# A Helical Minibinder Against a Treble-Clef Zinc-Finger Domain

Let's start with the surface. The binder covers a face lined with arginines, with greasy methionine, leucine and tyrosine side chains between them and a proline-rich loop along one edge. It belongs to our target, the elongation factor G-binding protein C-terminal treble-clef zinc-finger domain-containing protein from Nocardiaceae. All the structures and outcomes here come from a prediction model; no assay has measured any of them.

Target sequence: MRHPTKTEIMSSLVNSSRNKAKSMSFPNNFDEVQWSDRDFYGWIDPRASHRAYLVTDHRSELVAVEFRVAAVDPIRTRGVMCNLCRSMRRSGEAALFTAQKAGPAGKAANSVGTYICVDFDCSLYVRNAKPLSDPQPERSLLSETRIENLRRRLDGFLTRIVGASSAGR

The binder is an 80-residue minibinder, and its first two helices do the touching.

Starting binder sequence: DKALRELAEIFLNFIRQFRESGEDLEDKLESFRAYARERFGIDFRRLGRSSAERFLRLIRRIDPDFGKSRDFAIFRALLA

Predicted complex (target, then binder):
């Protein structure tokens, strides 16, 4: 994807107020991110571990989403599947991220959640640019197919947050 | 058998993920079936009756409340 500025990201939040966007913190390595190898970028707020962000091009527009990070159930310590890249992750390596829906649905406390790798490196995993230790569900698929699957799942998830009308905007 | 016990733990965690995320069941179940094939060589669609019953027993040892309406429908879908 294109390299956005911090200001562009803060202005692109779809499910947060302008005042909350001002409290957004970026990781120390933000300036080192290789955006060309990514379908999205995300991070846990270094100043608030219960908040996280995801940034992507959604239907040719920069979109940023604020999440709450849910605690992992310690009783279930084996195997958590990332919903975006379908990597099988160990406990703590993927978490439930919940996002308030944009617009009036968000006022009604409507939220959507999905499990995402906490490192947000899904784009690297599907490209084999970052290794995973265990056999993965999509190991036998071509990298091109895994990338298409990632983009489709990401698009479907973002559509649940911003609504289908974003395609007509 | 060690593989089925490990898969029972992962399946229960998967069931929780599904309920919390509200995402498409069929796509996620196929990913779980693919994981079982890739990691353990287990094909849930070709699992024999005795192995399927053993898998269910292993699930119920970990979670005695398993089998309430939605959980069992997901279990049946896994094997279909």
């Amino acid at each position: 994807m294109r390299h956005p500025t911090k200001t562009e990201i803060m202005s692109s939040l779809v499910n947060s107020s302008r005042n909350k966007a001002k409290s957004m913190s970026f990781p120390n390595n933000f300036d080192e991110v290789q955006w060309s190898d990514r379908d999205f970028y995300g991070w846990i707020d270094p100043r608030a571990s219960h908040r996280a962000y995801l940034v992507t091009d959604h239907r040719s527009e920069l979109v940023a989403v604020e999440f709450r990070v849910a605690a992992v159930d310690p009783i279930r310590t084996r195997g958590v599947m990332c919903n975006l890249c379908r990597s099988m992750r160990r406990s703590g390596e993927a978490a439930l991220f919940t996002a308030q829906k944009a617009g009036p649905a968000g006022k009604a406390a409507n939220s959507v959640g999905t499990y995402i790798c906490v490192d947000f490196d899904c784009s690297l995993y599907v490209r084999n640019a970052k290794p995973l230790s265990d056999p993965q569900p999509e190991r036998s698929l071509l990298s091109e197919t895994r990338i298409e699957n990632l983009r489709r799942r990401l698009d479907g998830f973002l559509t649940r947050i911003v609504g289908a009308s974003s395609a007509g905007r | 058998d060690k593989a089925l016990r490990e898969l029972a733990e992962i399946f229960l965690n998967f069931i929780r993920q599904f309920r919390e995320s509200g995402e498409d069941l069929e796509d996620k179940l196929e990913s779980f079936r693919a994981y079982a094939r890739e990691r353990f060589g287990i094909d849930f669609r070709r699992l024999g009756r005795s192995s399927a019953e053993r898998f269910l027993r292993l699930i119920r040892r970990i979670d005695p409340d398993f089998g309430k309406s939605r959980d069992f429908a997901i279990f049946r879908a896994l094997l279909a």

In this first baseline, binder E9 pairs with target R78, and D27 with target R86 and R153. E23, in the loop between the helices, reaches target N83, T114 and R160. I10 and Y35 pack on target M88, and R39 on target P135. Each candidate below changes the current baseline, so try guessing each result before reading on.

## Candidate 1: E to A at position 38

The swap of E to A at position 38, on helix 2, comes out ahead in the prediction and becomes the baseline. E38 only grazes the target's loop from P135 to S140, whereas A38 settles against P135. Perhaps a small nonpolar side chain simply suits a proline better. Elsewhere, R16 gains packing on target R76, while E23 loses its salt bridge with R160.

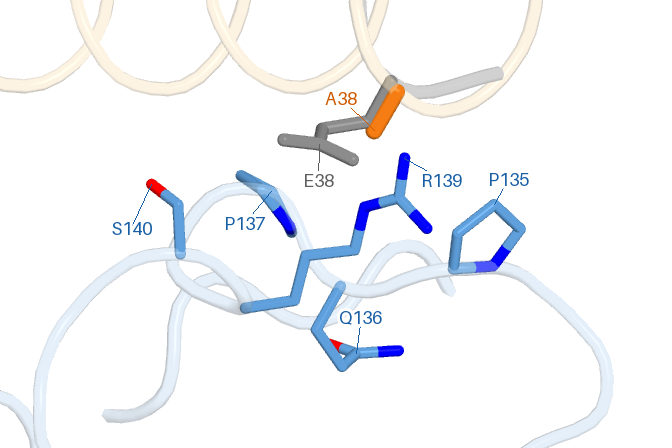
E to A at position 38, with the old side chain in gray, the new one in orange and target residues P135, Q136, P137, R139 and S140 in blue. In every panel, a dashed line is a polar contact in that particular model; some don't hold up in repeat predictions, and the text doesn't count them.

## Candidate 2: E to G at position 6, K to H at position 28

With E to G at position 6 and K to H at position 28, predicted affinity falls sharply, and the baseline stays. E6 packs on target R78 and pairs with its charge; K28 lies against target M81 and R86. Glycine has no side chain to do E6's job, which may contribute. But the model finds no dependable docking for this candidate, so the two swaps can't be separated.

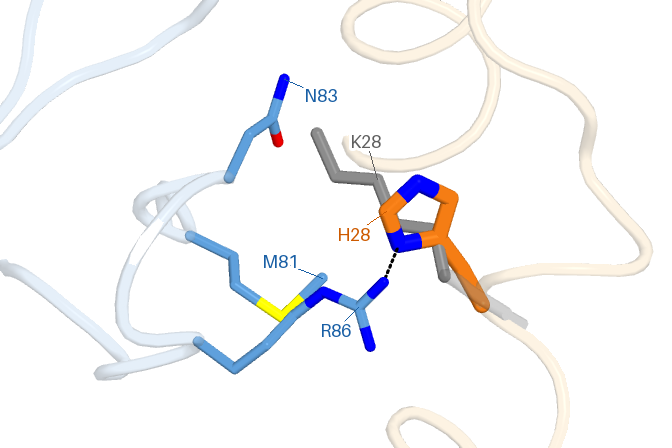
K to H at position 28, near target residues M81, N83 and R86.

## Candidate 3: E to Y at position 6, F to V at position 32

Now E to Y at position 6 joins F to V at position 32, and the pair is expected to hurt badly. The baseline holds. Tyrosine can't offer R78 the negative charge that E6 does, a plausible part of the problem. F32 makes only slight contact with target M81 to begin with. Again there is no reliable docked structure to inspect.

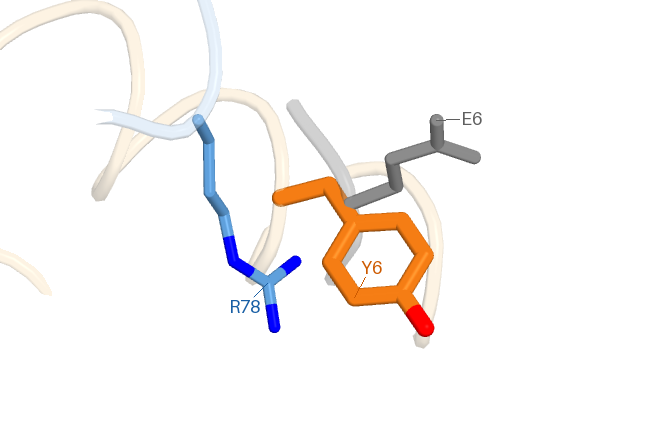
E to Y at position 6, beside target residue R78.

## Candidate 4: E to Q at position 6, D to W at position 27

E to Q at position 6 and D to W at position 27 together land far behind in the prediction, so we keep the baseline. D27 begins helix 2 among target arginines, with salt bridges to R86, R152 and R153. Tryptophan is bulky and uncharged, so losing those pairs is a likely cost. Position 6 changes too, though, and the docking is unresolved.

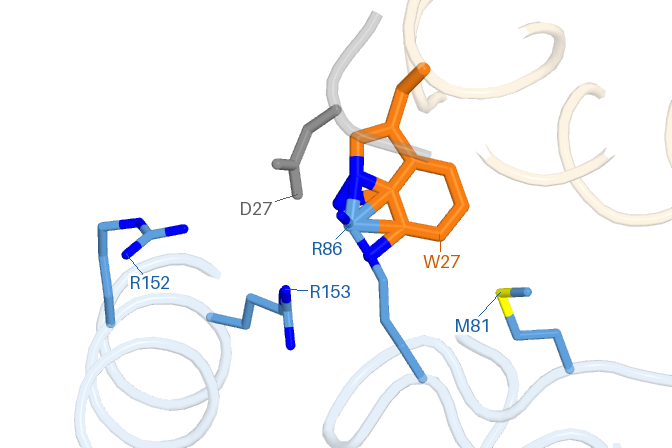
D to W at position 27, with target residues M81, R86, R152 and R153.

## Candidate 5: D to E at position 27, S to Y at position 31

Predicted affinity is much lower with D to E at position 27 and S to Y at position 31; the baseline is unchanged. This time there is a pose to read. E27 merely brushes R86, while Y31 spreads over target M81, R86, M88, P137 and E138. Yet I10 loses M88, and E23 loses its packing on N83. The large tyrosine may be crowding its neighbors, although the paired swap leaves that open.

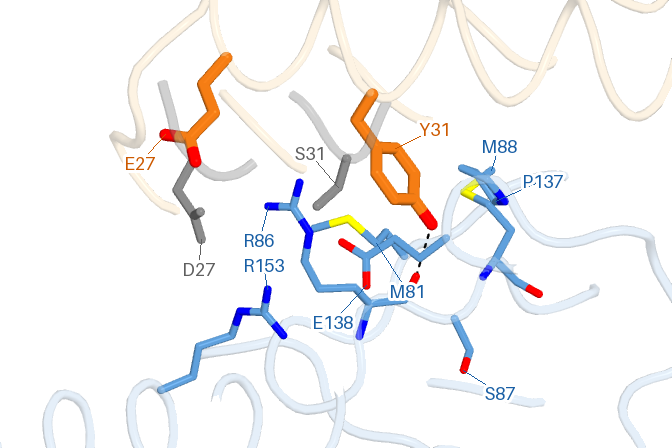
S to Y at position 31 and D to E at position 27, with target residues M81, R86, S87, M88, P137, E138 and R153.

## Candidate 6: K to Q at position 28

K to Q at position 28, tested alone, comes out behind, and the baseline remains. K28 packs on target M81 and R86; Q28 only skims R86. Glutamine is shorter than lysine, which probably explains the thinner contact. R16 also lets go of target R76.

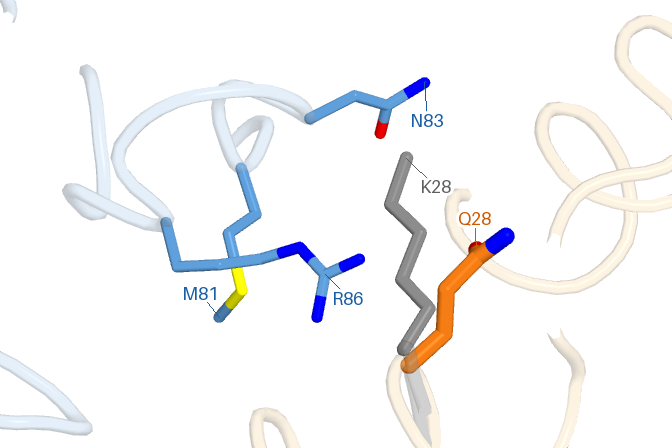
K to Q at position 28, near target residues M81, N83 and R86.

## Candidate 7: S to T at position 21, K to Q at position 28, R to K at position 39

Here K to Q at position 28 returns, alongside S to T at position 21 and R to K at position 39. Predicted affinity rises, and all three swaps enter the baseline. T21, at the end of helix 1, now packs on target G113, T114 and Y115, and its backbone hydrogen-bonds to R160. K39 keeps P135 and adds a salt bridge with target D134. E23 regains R160, while D27 loses a backbone hydrogen bond to R86. Since Q28 alone fell behind, the gain more likely comes from the other two swaps, or from the combination.

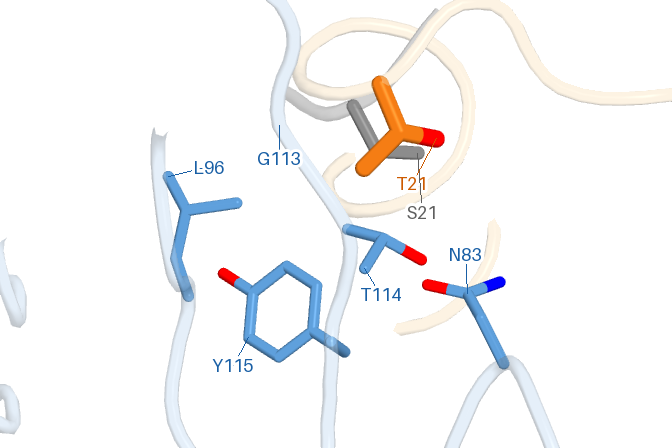
S to T at position 21, with target residues N83, L96, G113, T114 and Y115.

## Candidate 8: E to Q at position 23, R to E at position 61

E to Q at position 23 with R to E at position 61 is expected to hurt, so the baseline stands. E23 hydrogen-bonds to target N83 and T114 and pairs with R160; Q23 keeps only the packing on N83. Position 61 has no steady target contact before or after. The lost negative charge at 23 is therefore the likelier cause, though not an isolated one. K39 also drops D134.

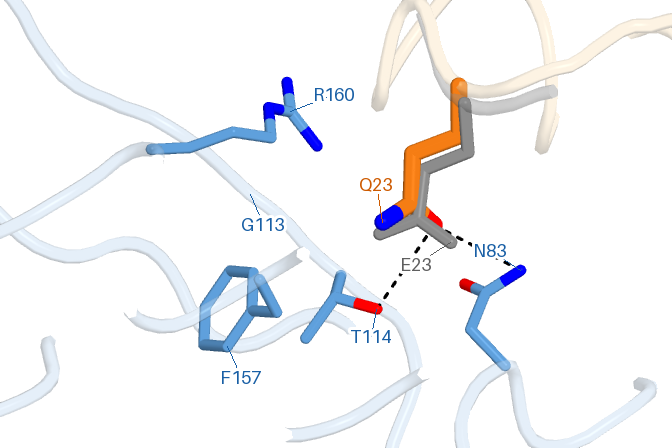
E to Q at position 23, with target residues N83, G113, T114, F157 and R160.

## Candidate 9: D to Y at position 27, S to Y at position 31

Two tyrosines, D to Y at position 27 and S to Y at position 31, put this candidate far behind in the prediction. The baseline carries on. Y27 trades its salt bridges with R86 and R153 for a hydrogen bond to target E138. Y31 still covers M81 and R86 and reaches P137, but the whole binder shifts, and I10 loses M88. Giving up the charge at position 27 probably costs something; the share due to Y31 is unclear.

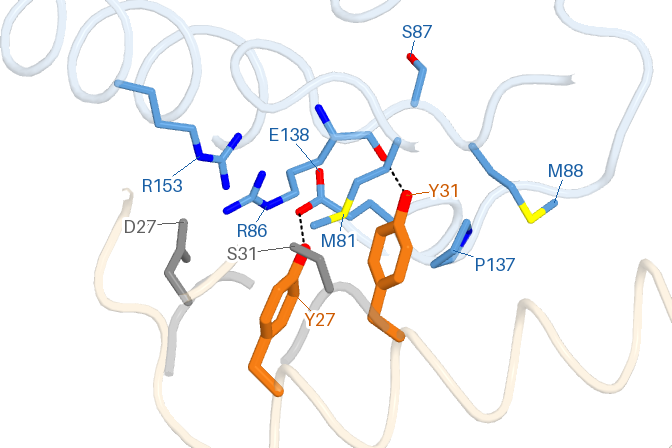
S to Y at position 31 and D to Y at position 27, with target residues M81, R86, S87, M88, P137, E138 and R153.

## Candidate 10: I to D at position 10, T to N at position 21, D to W at position 27

I to D at position 10, T to N at position 21 and D to W at position 27 bring a large drop in predicted affinity, leaving the baseline alone. I10 packs on target M88, a greasy partner that a charged aspartate is poorly suited to replace it on. That is one possible cause among three, and the model offers no trustworthy pose to sort them out.

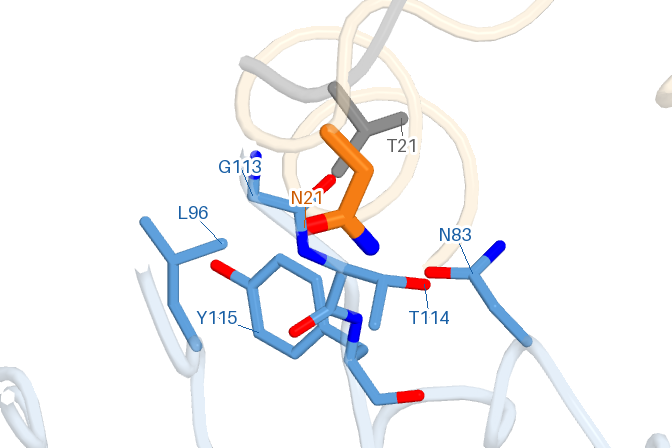
T to N at position 21, laid onto the earlier design's pose, with target residues N83, L96, G113, T114 and Y115.

## Candidate 11: E to M at position 9, E to L at position 23, K to R at position 39

E to M at position 9, E to L at position 23 and K to R at position 39 come out behind, and the baseline is kept. M9 loses R78 altogether. L23 holds on to N83 but not T114 or R160, and R39 packs on P135 without pairing with D134. Removing two negative charges from an arginine-rich face seems a reasonable explanation, though no single swap can be blamed.

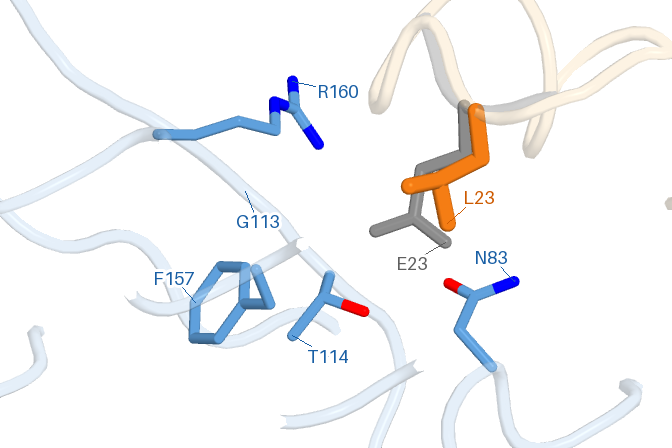
E to L at position 23, with target residues N83, G113, T114, F157 and R160.

## Candidate 12: R to Y at position 16, K to F at position 39

With R to Y at position 16 and K to F at position 39, predicted affinity is far lower, so nothing carries forward. R16 packs on target R76 despite their like charges, and K39 pairs with D134 while lying on P135. Phenylalanine could still pack on a proline but can't answer D134's charge, which may matter. The docking isn't resolved well enough to say more.

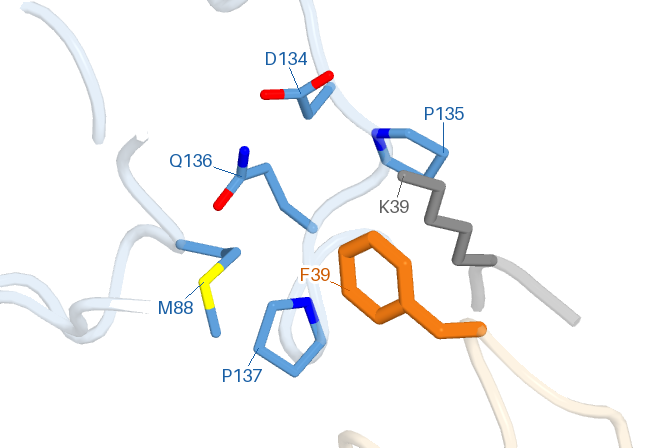
K to F at position 39, with target residues M88, D134, P135, Q136 and P137.

## Candidate 13: E to H at position 6, D to E at position 27

E to H at position 6 plus D to E at position 27 leaves predicted affinity about level, and the baseline is retained. Position 6 touches R78 only lightly with either residue. E27 pairs with target R86, R152 and R153, presumably because it keeps aspartate's negative charge. Y35 loses its packing on P137.

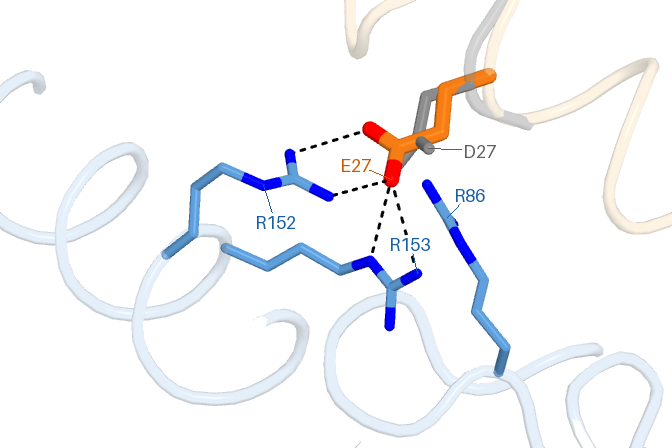
D to E at position 27, with target residues R86, R152 and R153.

## Candidate 14: T to L at position 21

A single swap, T to L at position 21, is expected to hurt a great deal, and the baseline stays put. T21 sits snugly against target G113, T114 and Y115. Leucine is larger and purely greasy, so it may not fit there. The model gives no dependable pose to confirm that, but with only one swap, the loss does belong to this position.

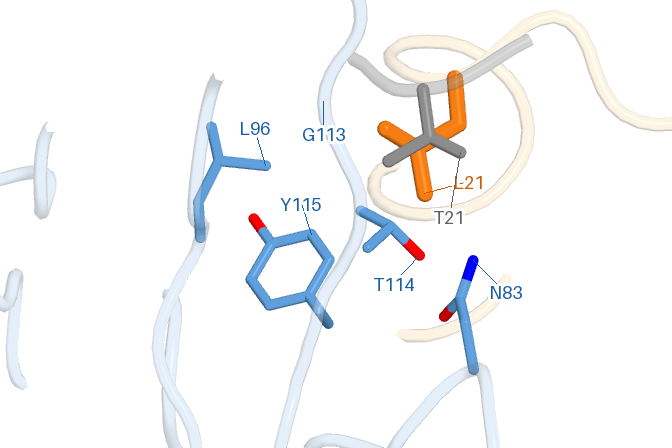
T to L at position 21, with target residues N83, L96, G113, T114 and Y115.

## Candidate 15: F to V at position 14, F to Y at position 40

F to V at position 14 and F to Y at position 40 come out ahead in the prediction, and both join the baseline. Neither phenylalanine touches the target steadily; V14 just reaches M81, and Y40 reaches nothing. The new contacts appear elsewhere: I10 on target G79, N13 on V80, and R16 hydrogen-bonding to the backbone of R76. E9 loses packing on R78. The contacts don't show which swap helps, or how.

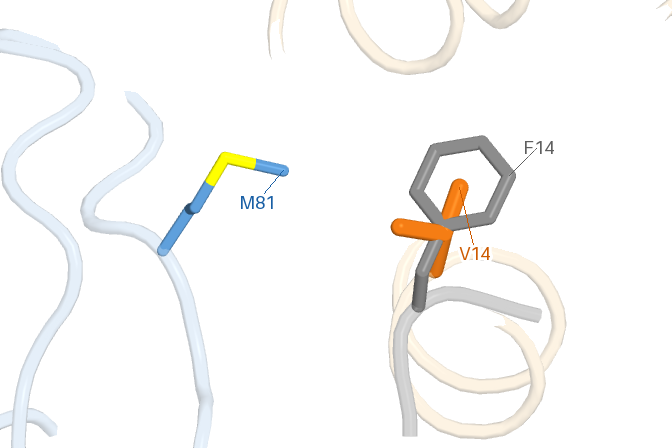
F to V at position 14, near target residue M81.

## Candidate 16: I to V at position 15, S to E at position 51, K to R at position 68

I to V at position 15, S to E at position 51 and K to R at position 68 make almost no difference to predicted affinity. The baseline is not replaced. None of the three positions has a steady target contact before or after, which fits the flat result. A38 does lose its contacts with target R139.

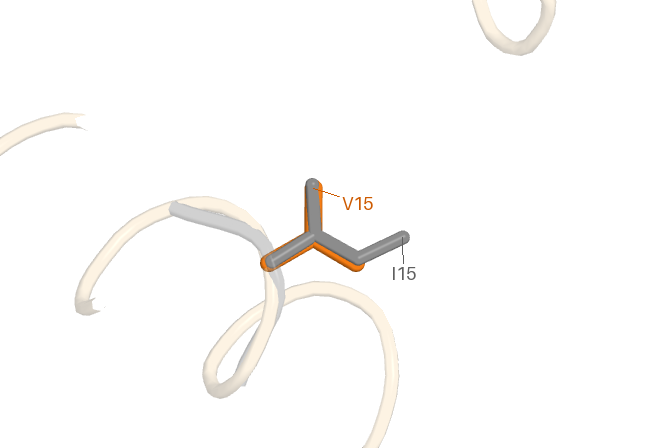
I to V at position 15, where no target residue is close enough to be drawn.

## Candidate 17: E to R at position 23, Q to N at position 28, F to E at position 32

E to R at position 23, Q to N at position 28 and F to E at position 32 send predicted affinity down steeply, and the baseline remains. The binder docks differently: R23 now packs on target S111, N28 makes only light contacts, and E32 pairs with R76. Reversing the charge at 23, which had faced R160, is a likely contributor, but three swaps are tangled together.

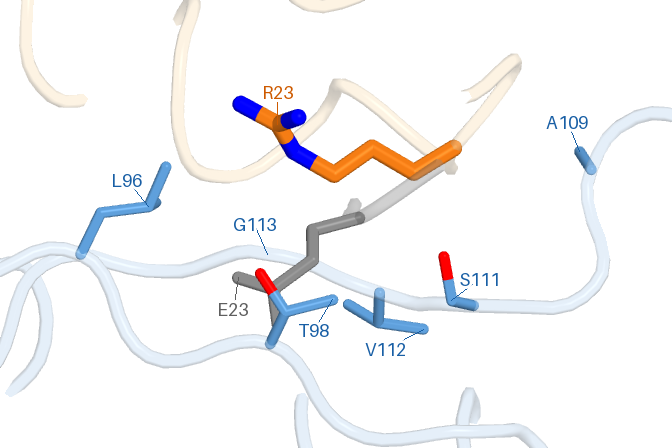
E to R at position 23, with the old binder laid onto the new pose and target residues L96, T98, A109, S111, V112 and G113.

## Candidate 18: E to L at position 23, A to Y at position 34, K to D at position 39

E to L at position 23, A to Y at position 34 and K to D at position 39 fall far behind in the prediction, so the baseline survives. E23 is at its usual work with N83, T114 and R160, A34 packs on target P137, and K39 on P135. Leucine can't replace E23's charge, one probable loss. With no reliable pose, the other two can't be judged.

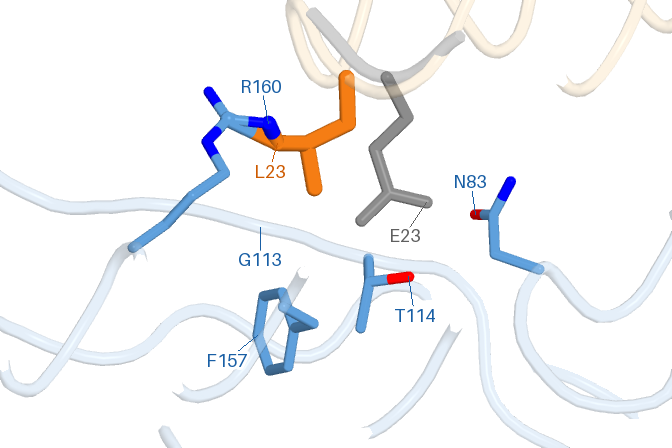
E to L at position 23, with target residues N83, G113, T114, F157 and R160.

## The design left standing

The overall best is the baseline set by candidate 15. It carries V14, T21, Q28, A38, K39 and Y40, and its predicted affinity is far higher than the starting design's.

Final binder sequence: DKALRELAEIFLNVIRQFRETGEDLEDQLESFRAYARAKYGIDFRRLGRSSAERFLRLIRRIDPDFGKSRDFAIFRALLA

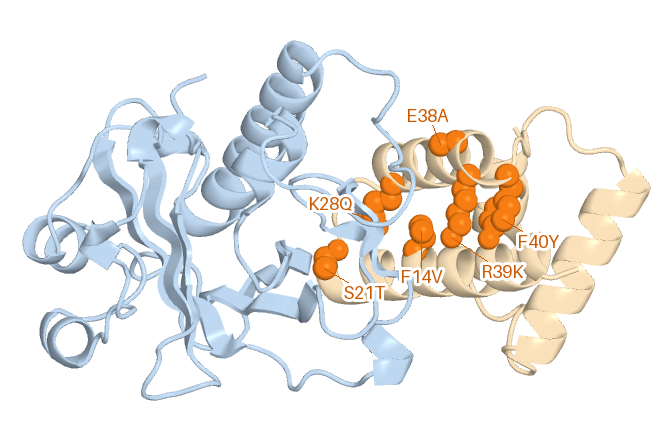
The whole final complex, with the target in pale blue, the binder in pale orange and the side chains that differ from the start as orange spheres.

## What this target wants from a binder

The predictions favor negative charge facing the target's arginines. E23 is the clearest case: every candidate that replaces it, with Q, L or R, falls behind, though always in company. At position 27, aspartate pairs with R86 and R153, and glutamate holds level in one candidate; tryptophan and tyrosine appear only in large losses, again alongside other swaps. E9 pairs with R78, but its one replacement is also confounded. Position 6 looks more forgiving, since histidine is tolerated there.

Position 21 wants something small. Threonine sits in the winning combination, and leucine alone is predicted to be very costly. Serine at 31, touching M81 and R86, also looks worth keeping: tyrosine there comes with a large loss both times, each time with a change at 27.

Along the greasy patches, I10 and Y35 pack on M88, and the predictions give no reason to put charge at position 10. Near the proline loop, alanine is favored at 38 and sits well at 34, while lysine at 39 belongs to a successful set. Position 28 is a caution: glutamine falls behind alone, yet belongs to the best design. A swap's predicted value depends on the company it keeps.